# Reshaping a nanobody against a DUF4351 domain-containing protein, one substitution at a time

Our target was a bacterial DUF4351 domain-containing protein, and our binder a nanobody. Every structure and every outcome here was computed; none was measured in an assay.

Target sequence: MKSFLKKYFDQGRQEGHQEGRQEGEVRLLLRLLRKRFGDLPGWAEERLRLASSAMLETWSERILTASTLDEVFSEQNR

Starting nanobody: QVQLVESGGGSAQPGGSLRLSCAVSGSISFRSSLGWFRQAPGKQRELVARIYGFAGSTNYADSVKGRFTISRDNGWNTVYLQSNSLKPEDSAVYYCNVELYSASKGREYNYWGQGTQVTVSS

Predicted structure:
Amino acid sequence: MKSFLKKYFDQGRQEGHQEGRQEGEVRLLLRLLRKRFGDLPGWAEERLRLASSAMLETWSERILTASTLDEVFSEQNR
Amino acid sequence: QVQLVESGGGSAQPGGSLRLSCAVSGSISFRSSLGWFRQAPGKQRELVARIYGFAGSTNYADSVKGRFTISRDNGWNTVYLQSNSLKPEDSAVYYCNVELYSASKGREYNYWGQGTQVTVSS
């Protein structure tokens, strides 16, 4: 009984923390992207809107070396 | 839940202007995009313009670039479409839309207004 209620509340708290962390990650990434590439086109913000934590991590690493905005968001095909 | 109410539709002459408004109630986050779609009789609903909830990036259909401008107020309570240099082919029902991605549920939620008619006489 107690375990069930605690589990329920912990799940809600974890989801809130994840959303807040992801918003912070996107805010930082947006600041860096604007600094390097200027105003973002809509397609780039669409990708940020849908991003998982793994994708945000990948893009944050690529921004250090990418030459173009497309290279930051590129899916490695071929 | 997000609720949307459009206004500002009506009749215009070719070359005229109309300003559409969409009252938005509900939460907006970086997971949101807000936009205008339109549907003419016998055609599929098409995207006109979109504005993103965090950085405010925009996207426009090619047919309206340079003529239409999407914007919003500071609080995201209202999204606007300024429609200039109107043509008869712009006649349609215009719908306000919000897309909200839920990362926790892994799915997209779409919210629509009731639509507002724009008629450009020939």

Numbering ran sequentially along each chain. The nanobody sat on a mostly helical surface rich in glutamate and arginine, with a few nonpolar residues between. In CDR1, Phe30 lay against the target's Gln22, Glu23 and Val26, and Arg31 hydrogen-bonded with Gln22, Arg49 and Ala51. In CDR2, Tyr52 covered Glu45, Glu46 and Arg49, Phe54 met Val26, Arg27 and Leu30, and Ser57 bonded with Leu40 and Glu45. In CDR3, Tyr101 rested on Leu50, while Glu99 and Glu108 formed salt bridges with Arg49. This was the first reference.

## Step 1: F30W and A55R

Phe30 lay against the target's Gln22, Glu23 and Val26. Ala55 touched Leu30 and made a backbone hydrogen bond to Glu45.

We looked at F30W with A55R. Predicted call: binding strongly reduced, so the reference stayed. The model settled on no reliable placement for either side chain. Both were larger than what they replaced, so crowding was possible, but the pair cannot be separated.

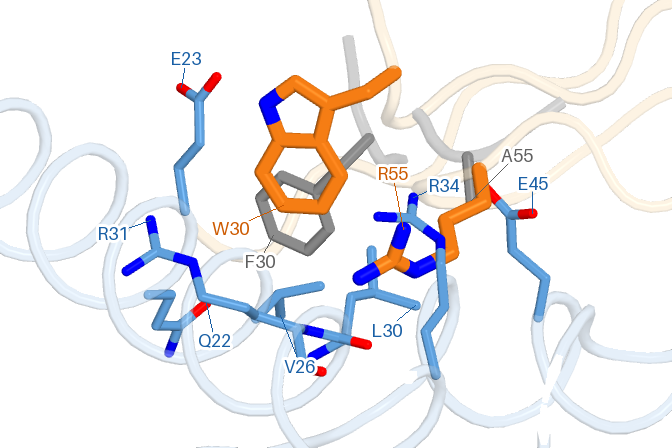
F30W and A55R laid onto the earlier pose, near target Gln22, Glu23, Val26, Leu30 and Glu45; old side chains are gray, new ones orange, target residues blue. Dashes in these pictures mark polar contacts in a single prediction; some don't hold up in repeat predictions, and the text doesn't count them.

## Step 2: Y52S and S57N

Tyr52 lay across the target's Gly42, Glu45, Glu46 and Arg49, with a hydrogen bond to Glu46. Ser57 bonded with Glu45 and with the backbone of Leu40.

Following Y52S and S57N, the complex with the target was predicted to be less stable, and the reference was kept. Neither new residue had a dependable pose. Serine at 52 lacks an aromatic surface, which may have mattered, though S57N could have contributed.

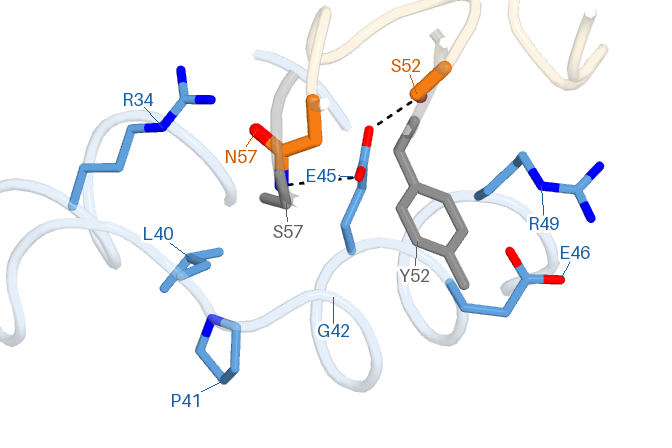
Y52S and S57N, with target Leu40, Gly42, Glu45, Glu46 and Arg49.

## Step 3: Y52W

The same Tyr52 was substituted again, this time alone and with another aromatic.

In comparison to the reference, the binder carrying Y52W showed a predicted gain in affinity for the target, and it became the new reference. Trp52 lay against the target's Gly42 and Glu45 and hydrogen-bonded to the backbone of Gly42. The bond to Glu46 was gone, as were Ser57's hydrogen bonds, but Phe30, Arg31 and Ser33 now all rested against Arg49. The larger aromatic surface probably outweighed the lost polar contacts.

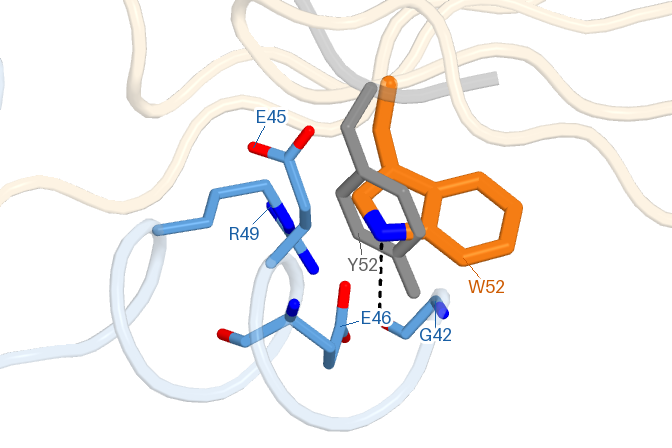
Y52W, with target Gly42, Glu45, Glu46 and Arg49.

## Step 4: S33T and F54S

Ser33 sat against the target's Arg49. Phe54 covered Glu23, Val26, Arg27 and Leu30, and its backbone bonded to Glu45.

We scored S33T with F54S. Predicted verdict: a large loss, with the reference unchanged. No trustworthy pose emerged for either residue. Small, polar serine was likely a poor partner for Val26 and Leu30, but S33T's share is unknown.

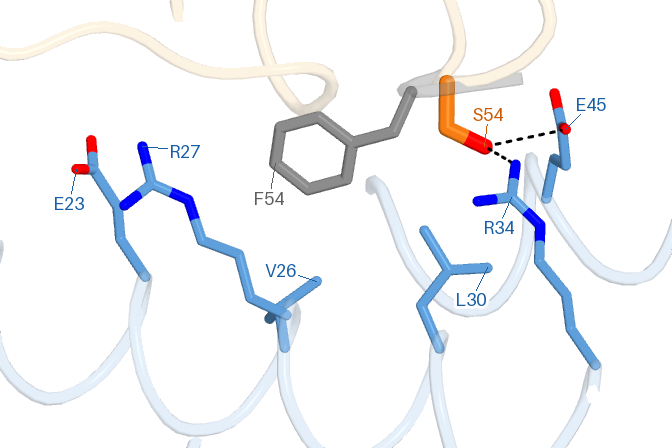
F54S, with target Glu23, Val26, Arg27, Leu30 and Glu45.

## Step 5: F54L

Position 54 came up alone, with Phe54 still on its patch of Glu23, Val26, Arg27 and Leu30.

We looked at F54L. Predicted call: binding enhanced, and this design became the reference. Leu54 kept the target's Val26, Arg27 and Leu30 but lost the contact with Glu23 and the backbone bond to Glu45. Leucine is still nonpolar, which suits Val26 and Leu30; the contacts do not show why it outdid phenylalanine.

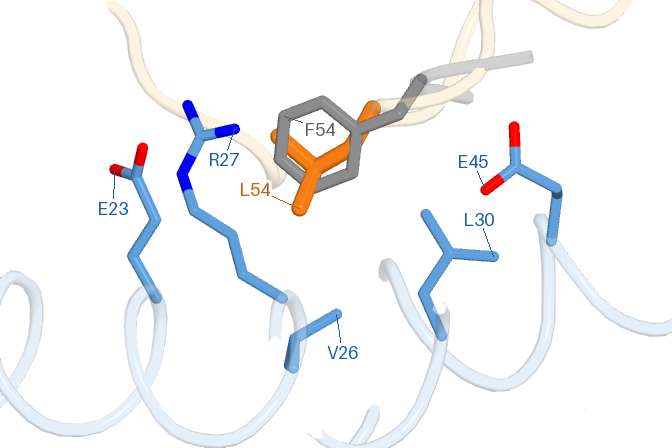
F54L, with target Glu23, Val26, Arg27, Leu30 and Glu45.

## Step 6: G53A and A55L

Gly53 only grazed the target's Glu45. Ala55 held a backbone hydrogen bond to that same glutamate.

Following G53A and A55L, the complex was predicted to be less stable, so the reference stood. Leu55 kept the backbone bond and gained contact with the target's Leu30 and Glu45. Elsewhere, Arg31 lost its backbone bond to Arg49, Ser33 lost its contact there, and the binder's Arg50 lost a salt bridge with Glu46. The added bulk may have disturbed these neighbors, though the two substitutions were not tested apart.

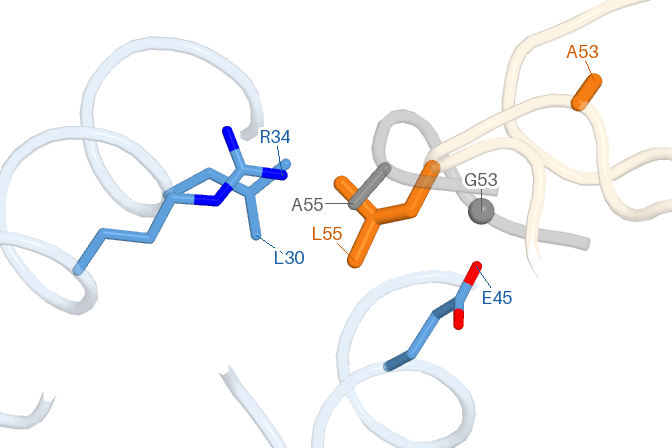
G53A and A55L, with target Leu30, Arg34 and Glu45.

## Step 7: A103P

Ala103, in CDR3, brushed the target's Glu19 and Gln22.

In comparison to the reference, the binder carrying A103P showed no predicted change in affinity for the target, and it was not carried forward. Pro103 made the same faint contacts, which fits a position at the margin.

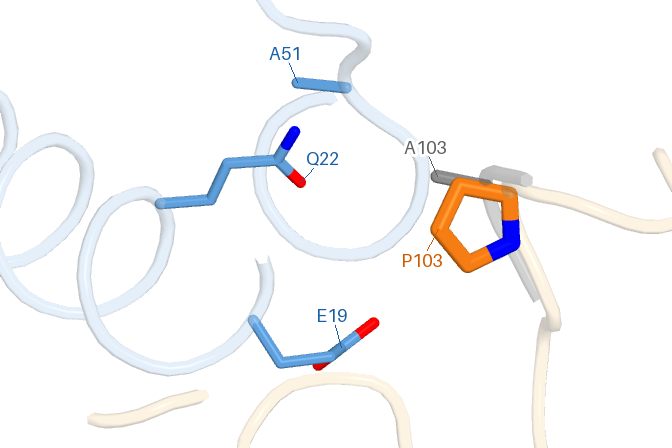
A103P, with target Glu19, Gln22 and Ala51.

## Step 8: S29T

Ser29, in CDR1, had only a slight contact with the target's Glu19.

We scored S29T. Predicted verdict: neutral, with the reference retained. Thr29 kept no lasting contact with the target, so little was probably at stake here.

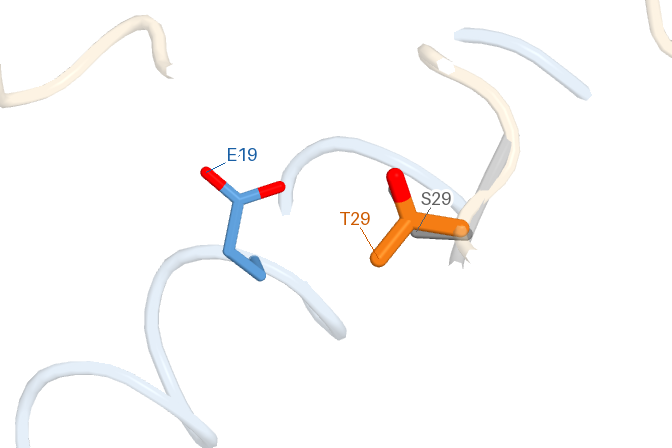
S29T, with target Glu19.

## Step 9: E108T

Glu108 formed a salt bridge with the target's Arg49.

We looked at E108T. Predicted call: it did essentially nothing to binding, and the reference stayed put. Thr108 had no stable contact, and Arg31 no longer rested against Arg49. Yet Glu99 gained a backbone hydrogen bond to Arg49, which may have offset the loss.

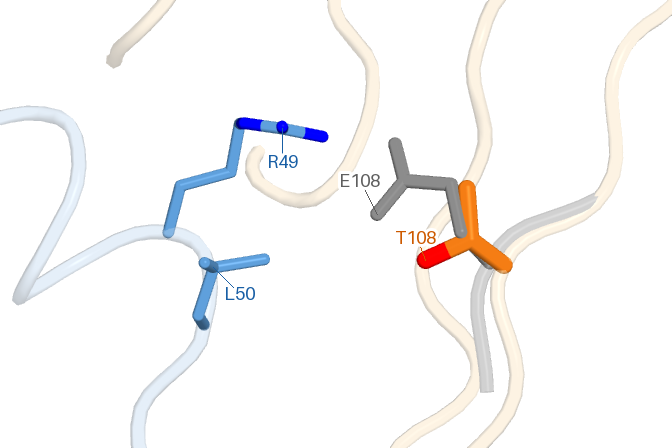
E108T, with target Arg49 and Leu50.

## Step 10: R50F

The binder's Arg50 paired with the target's Glu46, though it also sat near the like-charged Arg49.

Following R50F, the complex was predicted to be far less stable, and the reference held. Phe50 had no well-defined pose. Phenylalanine carries no charge to pair with Glu46, a plausible part of the cost.

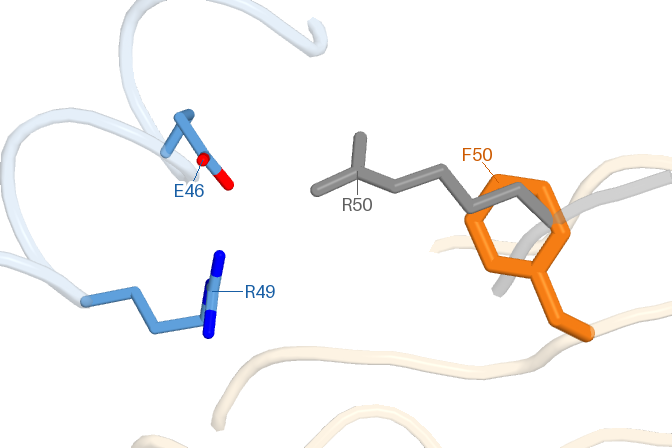
R50F, with target Glu46 and Arg49.

## Step 11: S32E

Ser32 came only marginally near the target's Arg49.

In comparison to the reference, the binder carrying S32E showed a large predicted loss of affinity for the target, and it was dropped. Glu32 met Arg49 just as faintly, despite the opposite charges, and Arg31 lost its contact with that residue. These modest changes do not explain so large a drop.

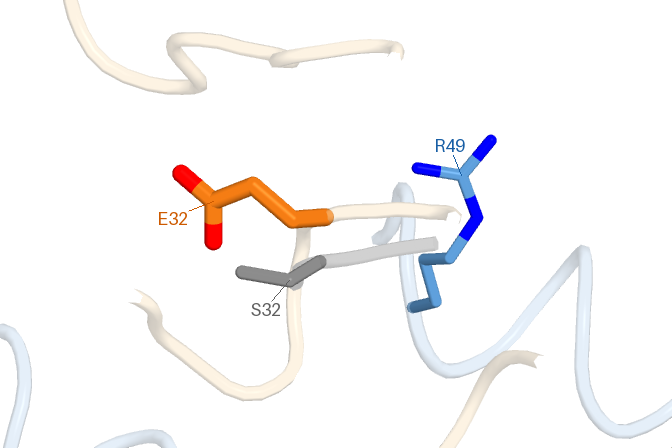
S32E, with target Arg49.

## Step 12: L54S and K105R

Leu54 lay against the target's Val26, Arg27 and Leu30. Lys105 had no steady contact.

We scored L54S with K105R. Predicted verdict: a heavy loss, leaving the reference in place. Neither new side chain could be placed with confidence. Serine again offered little to a nonpolar patch, the likelier cause, although K105R was never tested alone.

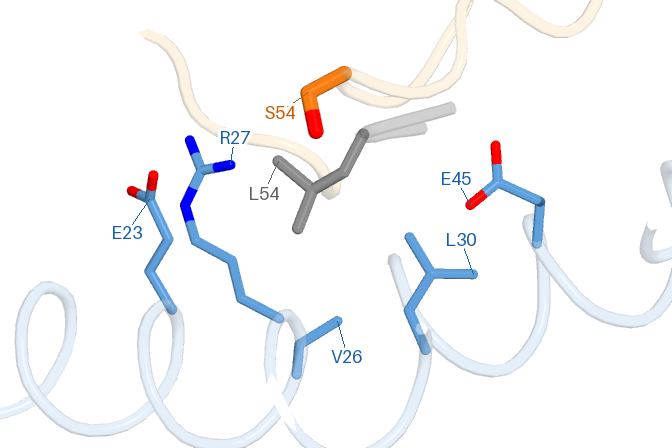
L54S laid onto the earlier pose, with target Glu23, Val26, Arg27, Leu30 and Glu45.

## Step 13: S29T, S33Y, A103P and K105S

Ser33 rested against the target's Arg49. Ser29 and Ala103 touched the edge of the site, and Lys105 touched nothing consistently.

We looked at all four together. Predicted call: binding enhanced, and the quartet became the reference. Tyr33 kept Arg49 and added a hydrogen bond to Glu46, while Thr29 now rested on Glu19. Arg50 lost its salt bridge with Glu46, and Trp52 its bond to Gly42. S29T and A103P had each been neutral alone, so Tyr33's aromatic ring and hydroxyl may have helped, but K105S or the combination could also be responsible.

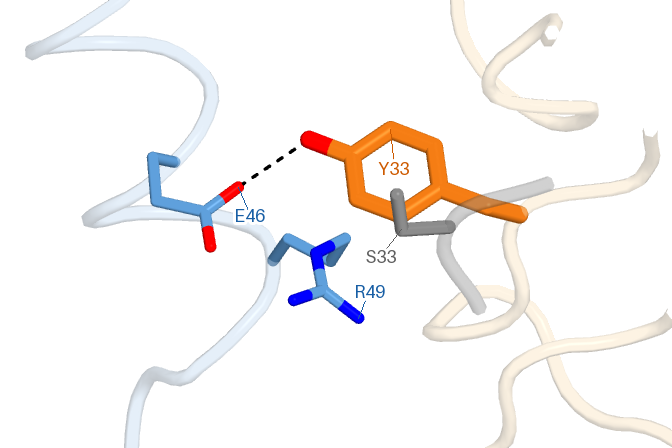
S33Y, with target Glu46 and Arg49.

## Step 14: F30R

Phe30 still covered the target's Gln22, Glu23 and Val26.

Following F30R, the complex was predicted to be much less stable, so the reference remained. Arg30 found no reliable pose. A charged chain probably could not replace the aromatic one beside Val26, even with Glu23 nearby.

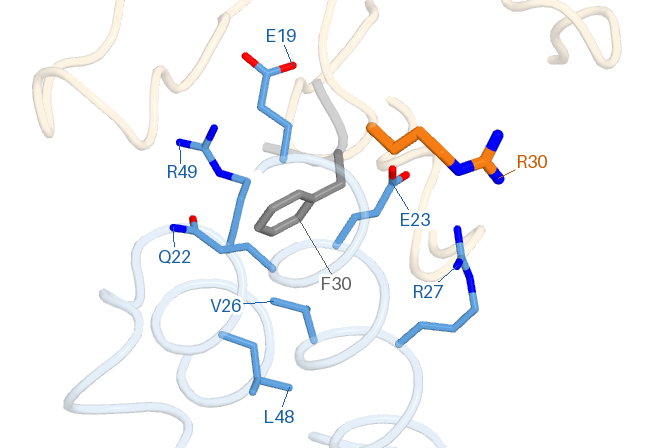
F30R, with target Gln22, Glu23, Val26 and Arg49.

## Step 15: G53A and Y101F

Gly53 made no lasting contact. Tyr101, in CDR3, lay against the target's Leu50.

In comparison to the reference, the binder carrying G53A and Y101F showed a predicted gain in affinity for the target, and it became the new reference. Phe101 stayed on Leu50, and Ala53 still touched nothing steadily. Losing a hydroxyl beside leucine may have helped, but the pair was not split.

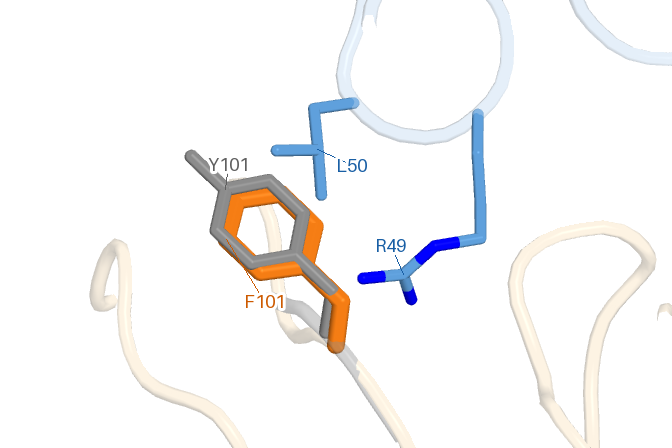
Y101F, with target Arg49 and Leu50.

## Step 16: Y33A and A55L

Tyr33 hydrogen-bonded to the target's Glu46 and rested on Arg49. Ala55 lightly met Leu30 and Arg34.

We scored Y33A with A55L. Predicted verdict: a large loss, and the reference was untouched. Ala33 made no steady contact, while Leu55 gained Leu30 and Glu45. Trp52 picked up a hydrogen bond to Glu46 but let go of Leu30 and Arg49. Alanine's lack of an aromatic ring and hydroxyl may explain part of the loss; A55L may account for some too.

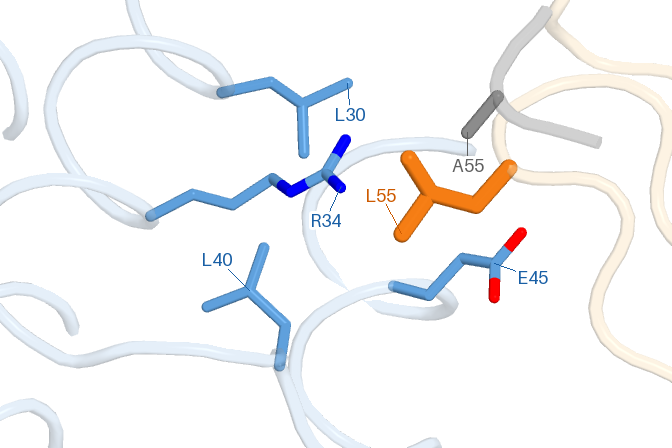
A55L, with target Leu30, Arg34, Leu40 and Glu45.

## Step 17: R31N

Arg31 formed a salt bridge with the target's Glu19, hydrogen-bonded with Gln22, Arg49 and Ala51, and lay against Arg49.

We looked at R31N. Predicted call: binding strongly reduced, so the reference stood. Asn31 kept its contacts with Arg49 but lost Glu19, Gln22 and Ala51. Being shorter and uncharged, asparagine probably could not replace arginine's salt bridge.

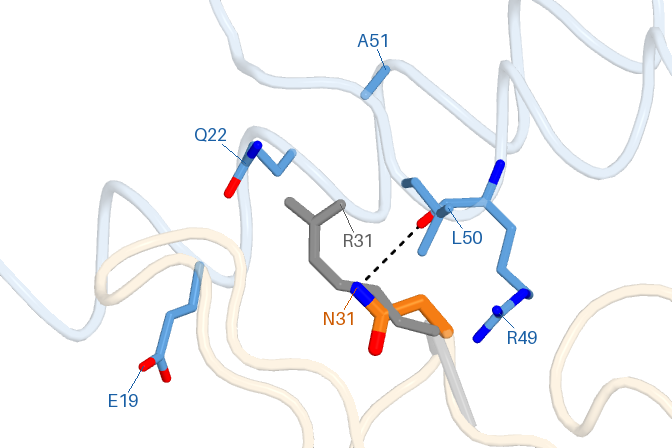
R31N, with target Glu19, Gln22, Arg49, Leu50 and Ala51.

## Where the design ended up

The overall best was the reference set at step 15, predicted to bind far better than the starting design. It carried S29T, S33Y, Y52W, G53A, F54L, Y101F, A103P and K105S.

Final nanobody: QVQLVESGGGSAQPGGSLRLSCAVSGSITFRSYLGWFRQAPGKQRELVARIWALAGSTNYADSVKGRFTISRDNGWNTVYLQSNSLKPEDSAVYYCNVELFSPSSGREYNYWGQGTQVTVSS

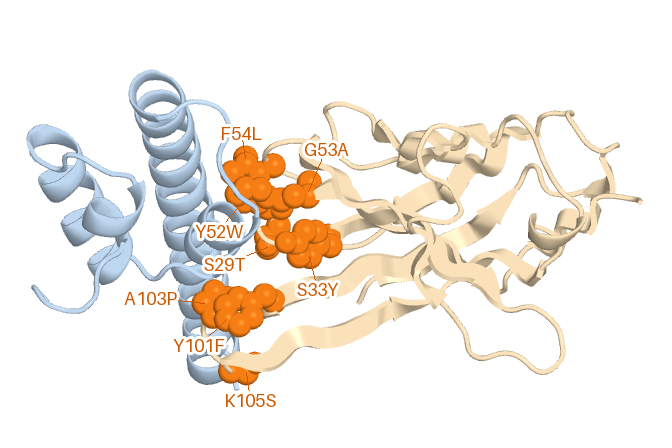
The whole final complex, target pale blue and binder pale orange, with side chains that differ from the start as orange spheres.

## What this target wants from a binder

The predictions favored a nonpolar core with charged and polar contacts around it. Position 30 wanted phenylalanine: arginine alone failed there, and tryptophan failed alongside A55R. Position 52 favored a large aromatic, tryptophan over tyrosine. Position 54 favored leucine over phenylalanine, and both pairs that put serine there lost heavily.

Arg31 was worth keeping for its reach to the target's Glu19 and Gln22. Arg50 was also best kept, though its salt bridge vanished in a later, better design, so the reason is unsettled. Tyrosine at 33 and phenylalanine at 101 look promising, but both arrived in company.

As for what to avoid, the predictions counted against glutamate at 32 and offered no support for a larger residue at 55, where every trial included another substitution. Positions 29, 103 and 108 tolerated the single changes tested. The broader lesson is that a new contact did not guarantee a better design: Leu55 gained contacts twice, and both designs were predicted to be worse.